User: The target is a DUF3572 family protein from Rhizobium: MKNRDIPPGAEETAVAVLGWLANEPDMLSRFLALSGVQPGQLREAVNDPGFLAGMLEFLMQHEPTLMAFCAATETKPETVVSAHQQYVRPSLDSGEY

The starting design is a nanobody, numbered sequentially rather than by an antibody scheme: QVQLVESGGGVVQPGRSLRLSCAASGFTLRYSPTGWYRQAPGKQRELVASIFSSGGYTNYADSVKGRFTISRDNSKNTMYLQMNSLKPEDTAVYYCAKAEDVGGEVEQYWGQGTQVTVSS

Here is the predicted structure of the unmutated complex.
């Protein structure tokens, strides 16, 4: 089974956030601390759509961070919000229980 | 106020299982990075397992992969750690914790801890 039914635009947005974070060491460090992921585990973690959902949540919960990403990559904040919705819409954690 | 209450610790023989519970109040588990940590005497506290994000991403320390399972029941706002095939080196105080980004710094909120002792 491959990874998930994520629309290409949402996946492209997640990849853009990863690339941006790779060049933002202070922000990357905070994100990894929140996730519990060690730097050496990051390459494996990014293949998990739940991890990518959390990455998008990290941006959305910190407006200065979101605005910095959007300015650097010419991305609209709405695009980040939409990508996150695609990653969590059929999520087991959003009401499975 | 954030509160985390662990339960389920005890003394067991090697090879046996325990299930720890963490009842959370003052925040919603589904939206919060949370996890289990442990601290053996004379050692630093270490991450055992975490659940991160509303997408339910889990991460495990290498020493427990395949033996321990983290889960949560969002309707009860309770997190669990199922510990199978327990070994003496799993002996530690186990804590549940919540991480939060406060003003650009990550803070941890801890429960009181529950002792797990694995010995013959």

How does it sit on the target?

Reply: The structures and outcomes here are all computed predictions, plausible but not checked by experiment. The site is mostly helical. In the binder's CDR2, F52 and Y57 cover a patch around target F51, while S54 hydrogen-bonds to target E57. P33 in CDR1 joins A99 and V106 in CDR3 around target L34, and binder D101 forms a salt bridge with target R30.

User: Binder G55 in CDR2 only grazes target G50 and E57. What does G55->N do?

Reply: Predicted affinity holds about level, so glycine stays. The asparagine rests against target G50 and V88 and hydrogen-bonds to the Y87 backbone, perhaps gaining only enough to repay the cost of shedding water.

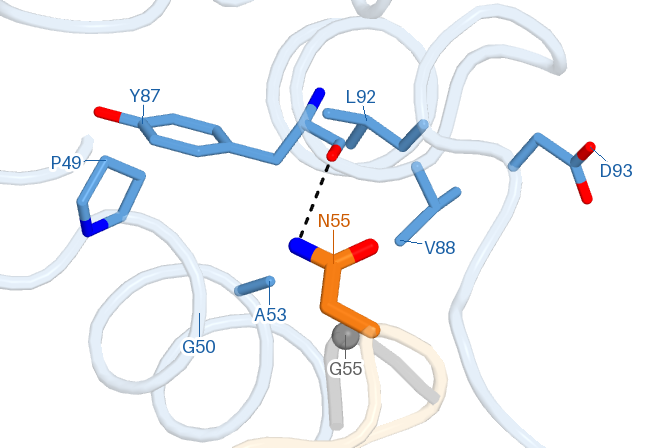
G55->N near target G50, Y87 and V88, with the old side chain gray, the new one orange and target residues blue. Each close-up shows one of several predicted models, with close polar atoms joined by dashes; the description keeps to bonds found in a majority of the models.

User: Its neighbor G56 has no stable contact. What about G56->Y?

Reply: The variant ranks about the same and is set aside. Tyrosine reaches target V88, but binder S54 loses its hydrogen bonds to target E57, so gains and losses may cancel.

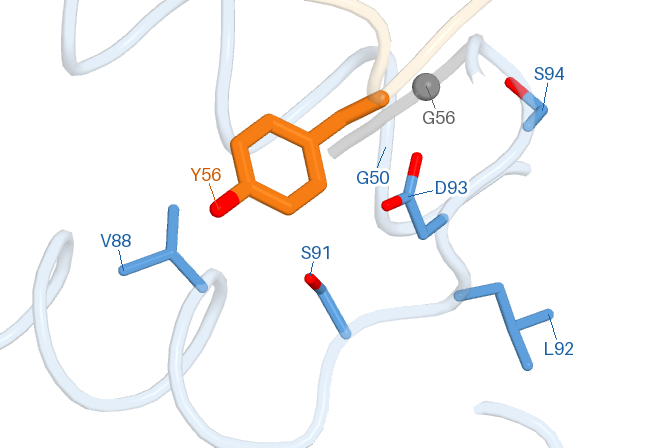
G56->Y with target G50 and V88.

User: N59 in CDR2 hydrogen-bonds to the backbone of target G36. How does N59->D fare?

Reply: It roughly ties, and asparagine remains. Aspartate bonds to the backbone of target Q38 instead, which may offset the contacts lost elsewhere in CDR2.

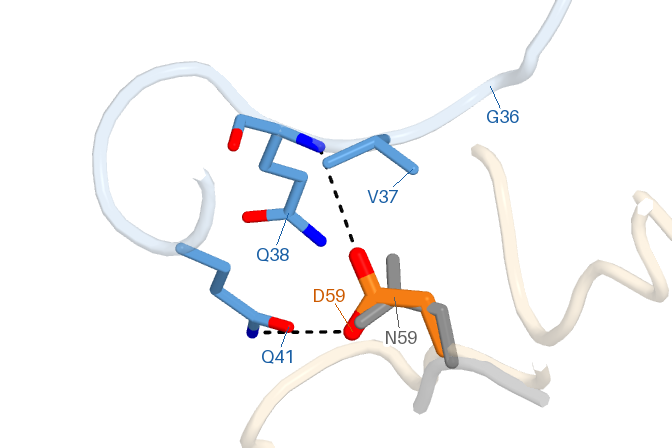
N59->D beside target G36, Q38 and Q41.

User: Binder D101 pairs with target R30 and lies against L34. What happens with D101->G?

Reply: Predicted affinity falls, so aspartate stays. The glycine cannot be placed reliably, and the missing salt bridge is only a plausible explanation.

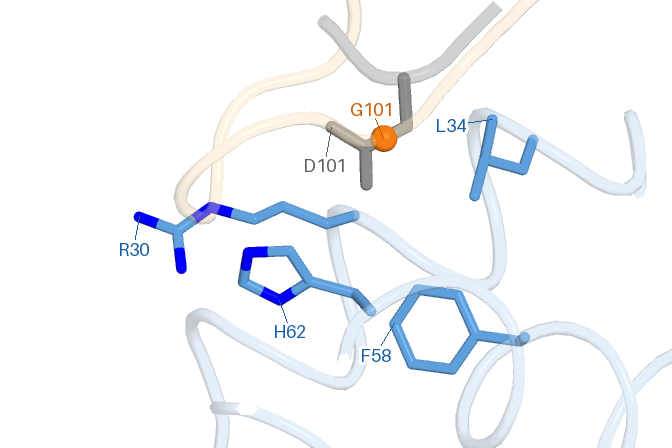
D101->G with target R30 and L34.

User: Back at binder G55, with its faint contact to target G50 and E57, what about G55->L?

Reply: This variant scores above the start and becomes the working design. Leucine settles against target G50, A53 and V88, probably burying a nonpolar patch that glycine leaves open.

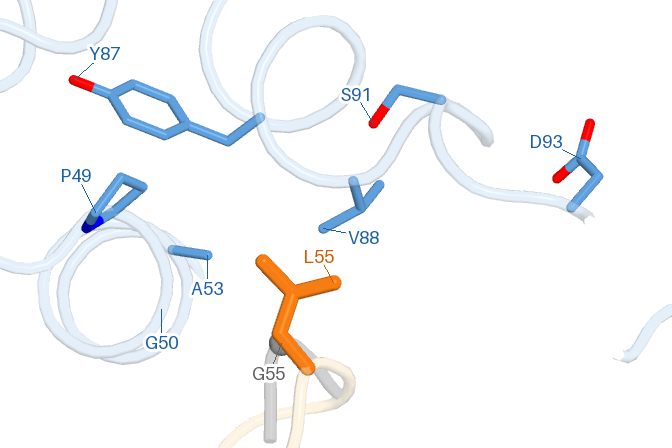
G55->L near target G50, A53 and V88.

User: With L55 covering that patch, what does L55->M do?

Reply: The ranking hardly moves, and leucine is retained. Methionine meets the same target residues, suggesting that either aliphatic side chain suits this surface.

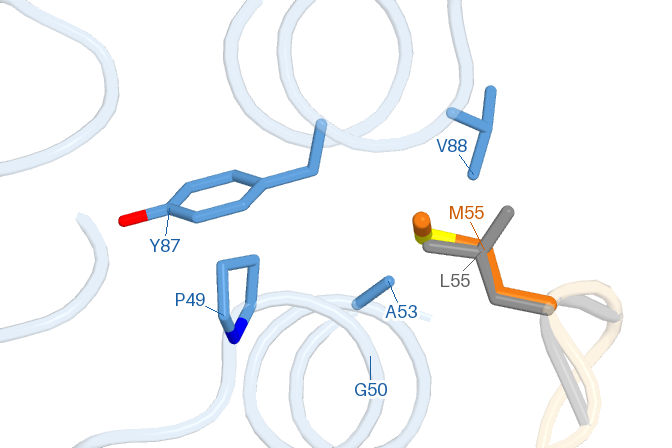
L55->M near target G50, A53 and V88.

User: And L55->F, on the same patch?

Reply: It ranks lower, so leucine stays. Phenylalanine touches target A53 and V88 but not G50, and binder Y57 and D101 lose contact with target A45 and L34, respectively. The rigid ring may fit poorly enough to shift the binder.

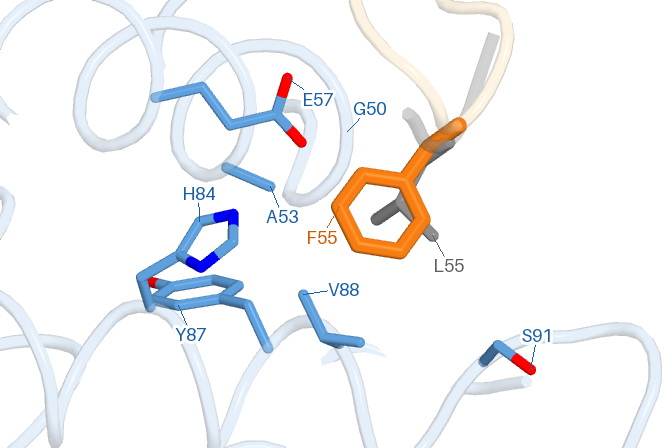
L55->F with target G50, A53 and V88.

User: S54 in CDR2 hydrogen-bonds to target E57 through both backbone and side chain. What comes of S54->R?

Reply: Predicted affinity is essentially unchanged, and serine remains. Arginine keeps the backbone bond and lies along target E57 without forming a salt bridge. The serine hydroxyl therefore seems replaceable.

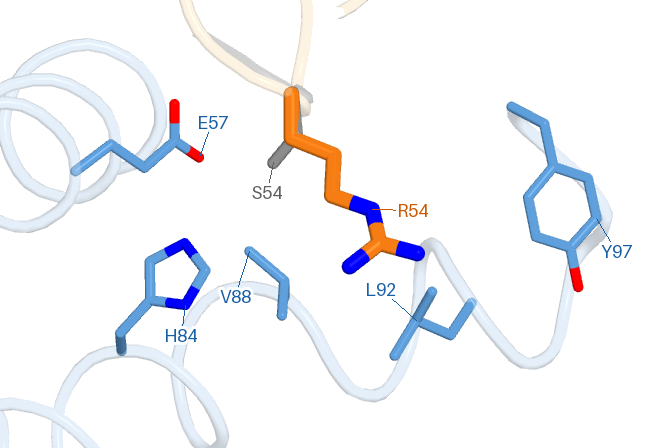
S54->R beside target E57 and H84.

User: P33 in CDR1 rests on target L34. How about P33->R?

Reply: The variant scores below the working design and is dropped. Arginine contacts target L34 and S35 and bonds to the L34 backbone, but binder N59 and Y60 lose hydrogen bonds to target Q41. Placing a charge in largely nonpolar surroundings may also be costly.

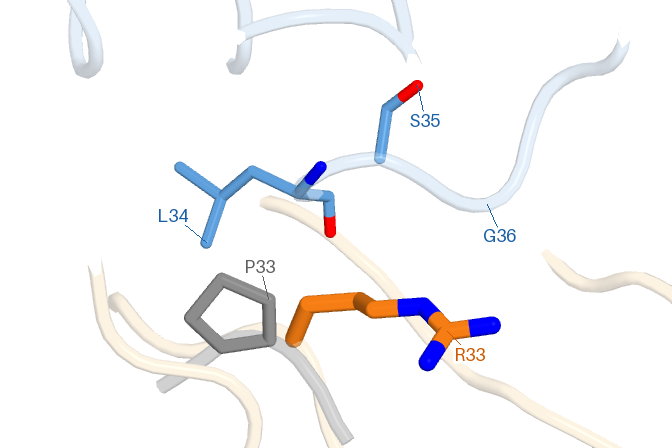
P33->R with target L34 and S35.

User: Q108 in CDR3 just brushes target A33. What does Q108->Y do?

Reply: Predicted affinity rises, and the mutation joins L55 in the working design. Tyrosine also makes only glancing contact with target A33. Elsewhere, binder Y57 picks up target V37 while other contacts disappear, so the contacts do not explain the gain.

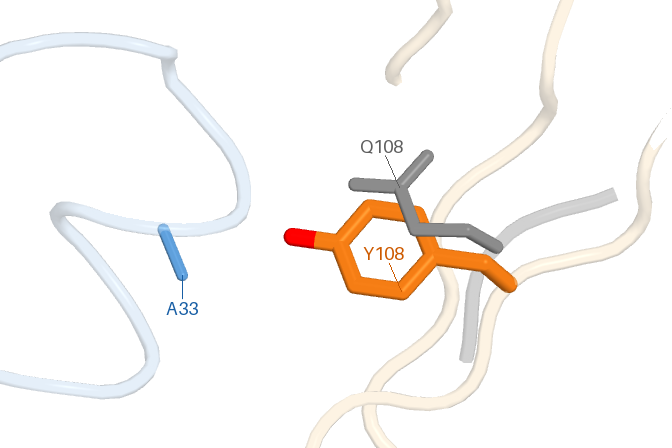
Q108->Y beside target A33.

User: Binder S54 still has its hydrogen bonds to target E57. What about S54->P?

Reply: Proline ranks lower and is not kept. It touches target E57 without hydrogen-bonding, and binder S53 loses its bond to the target G50 backbone. Unlike serine and arginine, proline has no backbone NH to donate, which likely explains the difference.

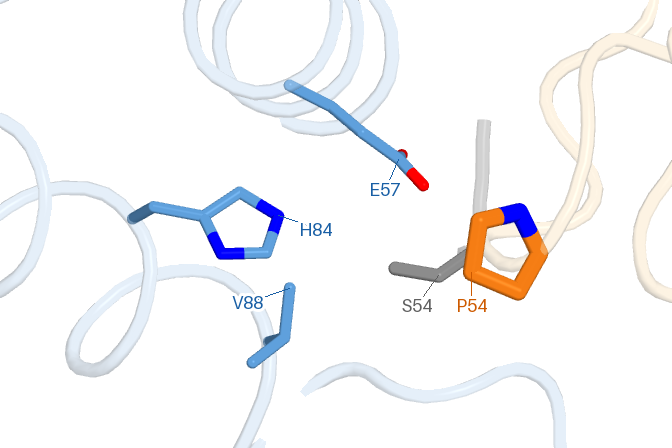
S54->P near target E57, H84 and V88.

User: Binder D101 now touches target F58 while pairing with R30. How does D101->T do?

Reply: It scores below the working design, which keeps aspartate. Threonine contacts target H62, and the salt bridge is gone. Together with the glycine variant, this suggests that negative charge matters opposite target R30.

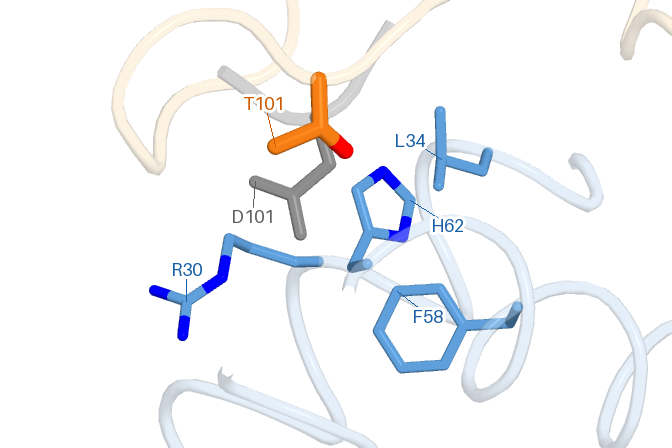
D101->T with target R30, F58 and H62.

User: Returning to binder P33 on target L34, what happens with P33->W?

Reply: Predicted affinity rises sharply, and W33 is carried forward with L55 and Y108. Tryptophan spans target F31, L34, S35, G54 and F58 and hydrogen-bonds to Q61. Binder F52 trades target F31 and L34 for V37 and F51. The indole probably fills a hydrophobic hollow that is too large for proline and ill suited to arginine.

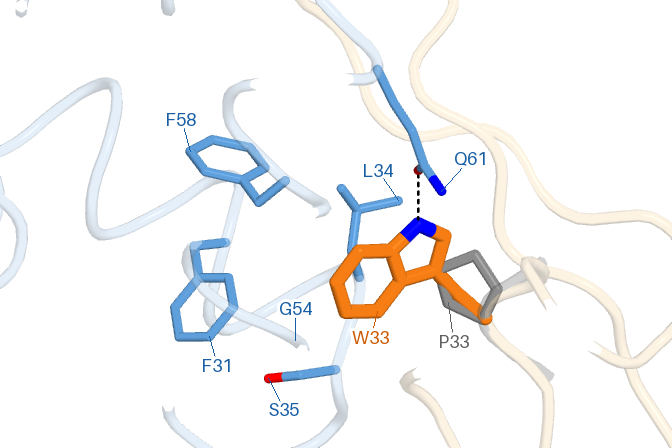
P33->W among target F31, L34, F58 and Q61.

User: Y57 in CDR2 lies against target A45, D48, G50 and F51. What about Y57->W?

Reply: That variant ranks lower, so tyrosine stays. Tryptophan keeps those contacts, adds target V37 and hydrogen-bonds to D48, but binder S53 loses its bond to the target G50 backbone. The larger ring may disturb how the loop sits.

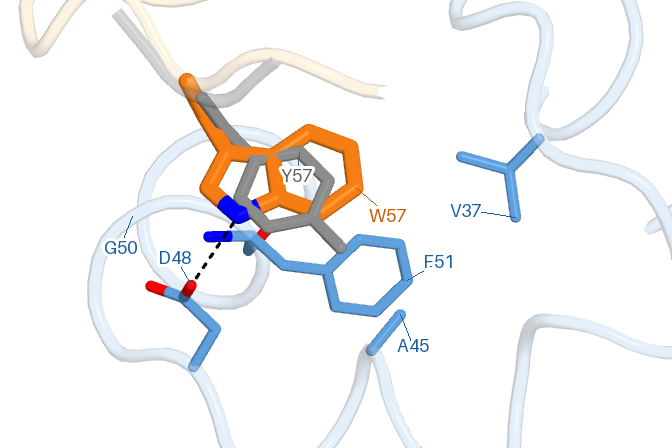
Y57->W with target V37, D48 and F51.

User: And Y57->E, facing the same residues?

Reply: Predicted affinity falls, and tyrosine again remains. Glutamate keeps only the packing against target G50 and sits close to the negative D48, while binder Y31 and W33 lose their bonds to target Q61. Charge repulsion and lost ring packing are the likely causes.

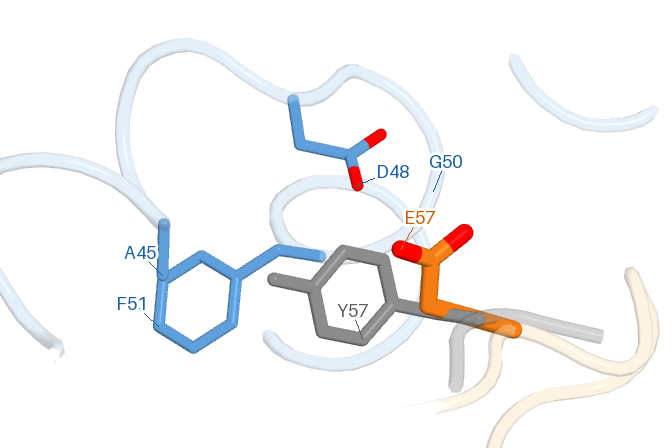
Y57->E near target D48, G50 and F51.

User: In the working design, Y108 now hydrogen-bonds to the backbone of target A33. What does Y108->D do?

Reply: It ranks far lower and is discarded. Aspartate makes no lasting target contact and is probably too short to reach. That may not explain so large a drop, since tyrosine is favored even before this bond appears.

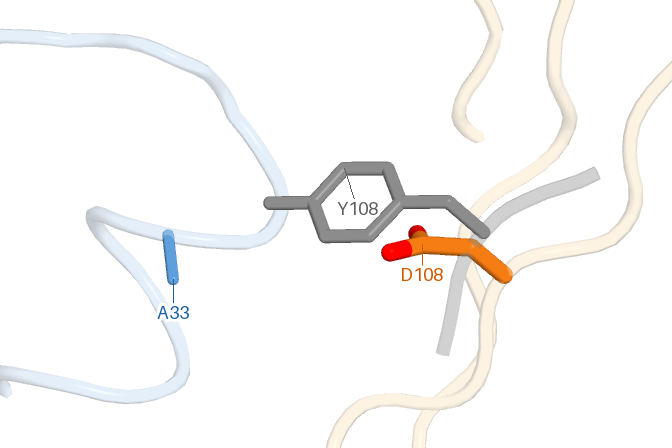
Y108->D beside target A33.

User: Which design comes out best overall?

Reply: The one carrying P33->W, G55->L and Q108->Y, which ranks far higher than the start and has a confidently predicted interface: QVQLVESGGGVVQPGRSLRLSCAASGFTLRYSWTGWYRQAPGKQRELVASIFSSLGYTNYADSVKGRFTISRDNSKNTMYLQMNSLKPEDTAVYYCAKAEDVGGEVEYYWGQGTQVTVSS

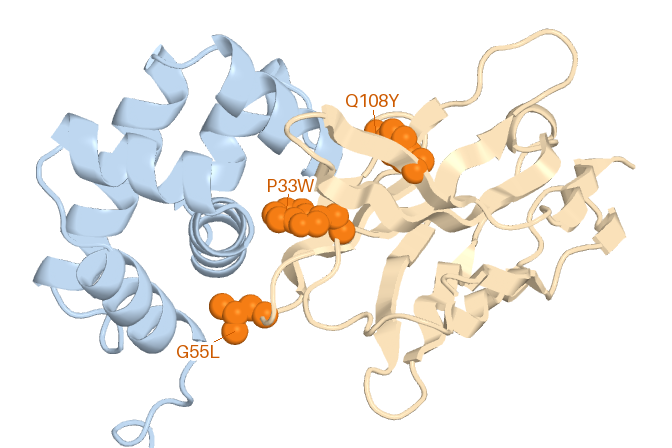
The final complex, with the target pale blue, the binder pale orange and the side chains from P33->W, G55->L and Q108->Y as orange spheres.

User: What does this target want from a binder?

Reply: The predictions favor well-fitted nonpolar side chains supported by specific polar contacts. The largest gain comes from tryptophan at binder position 33, covering the surface around target F31, L34 and F58 and bonding to Q61. Position 55 suits leucine or methionine against target G50, A53 and V88. Position 57 suits tyrosine, which shares target F51 with the unvaried binder F52. Tyrosine is also preferred at 108, for less clear reasons. On the polar side, the predictions favor aspartate at 101 opposite target R30 and a backbone NH at 54 for target E57.

They disfavor arginine at 33, acidic residues at 57 and 108, proline at 54 and loss of the charge at 101. Extra bulk is no guarantee either: phenylalanine at 55 and tryptophan at 57 both lower predicted affinity, even though that tryptophan touches more of the target.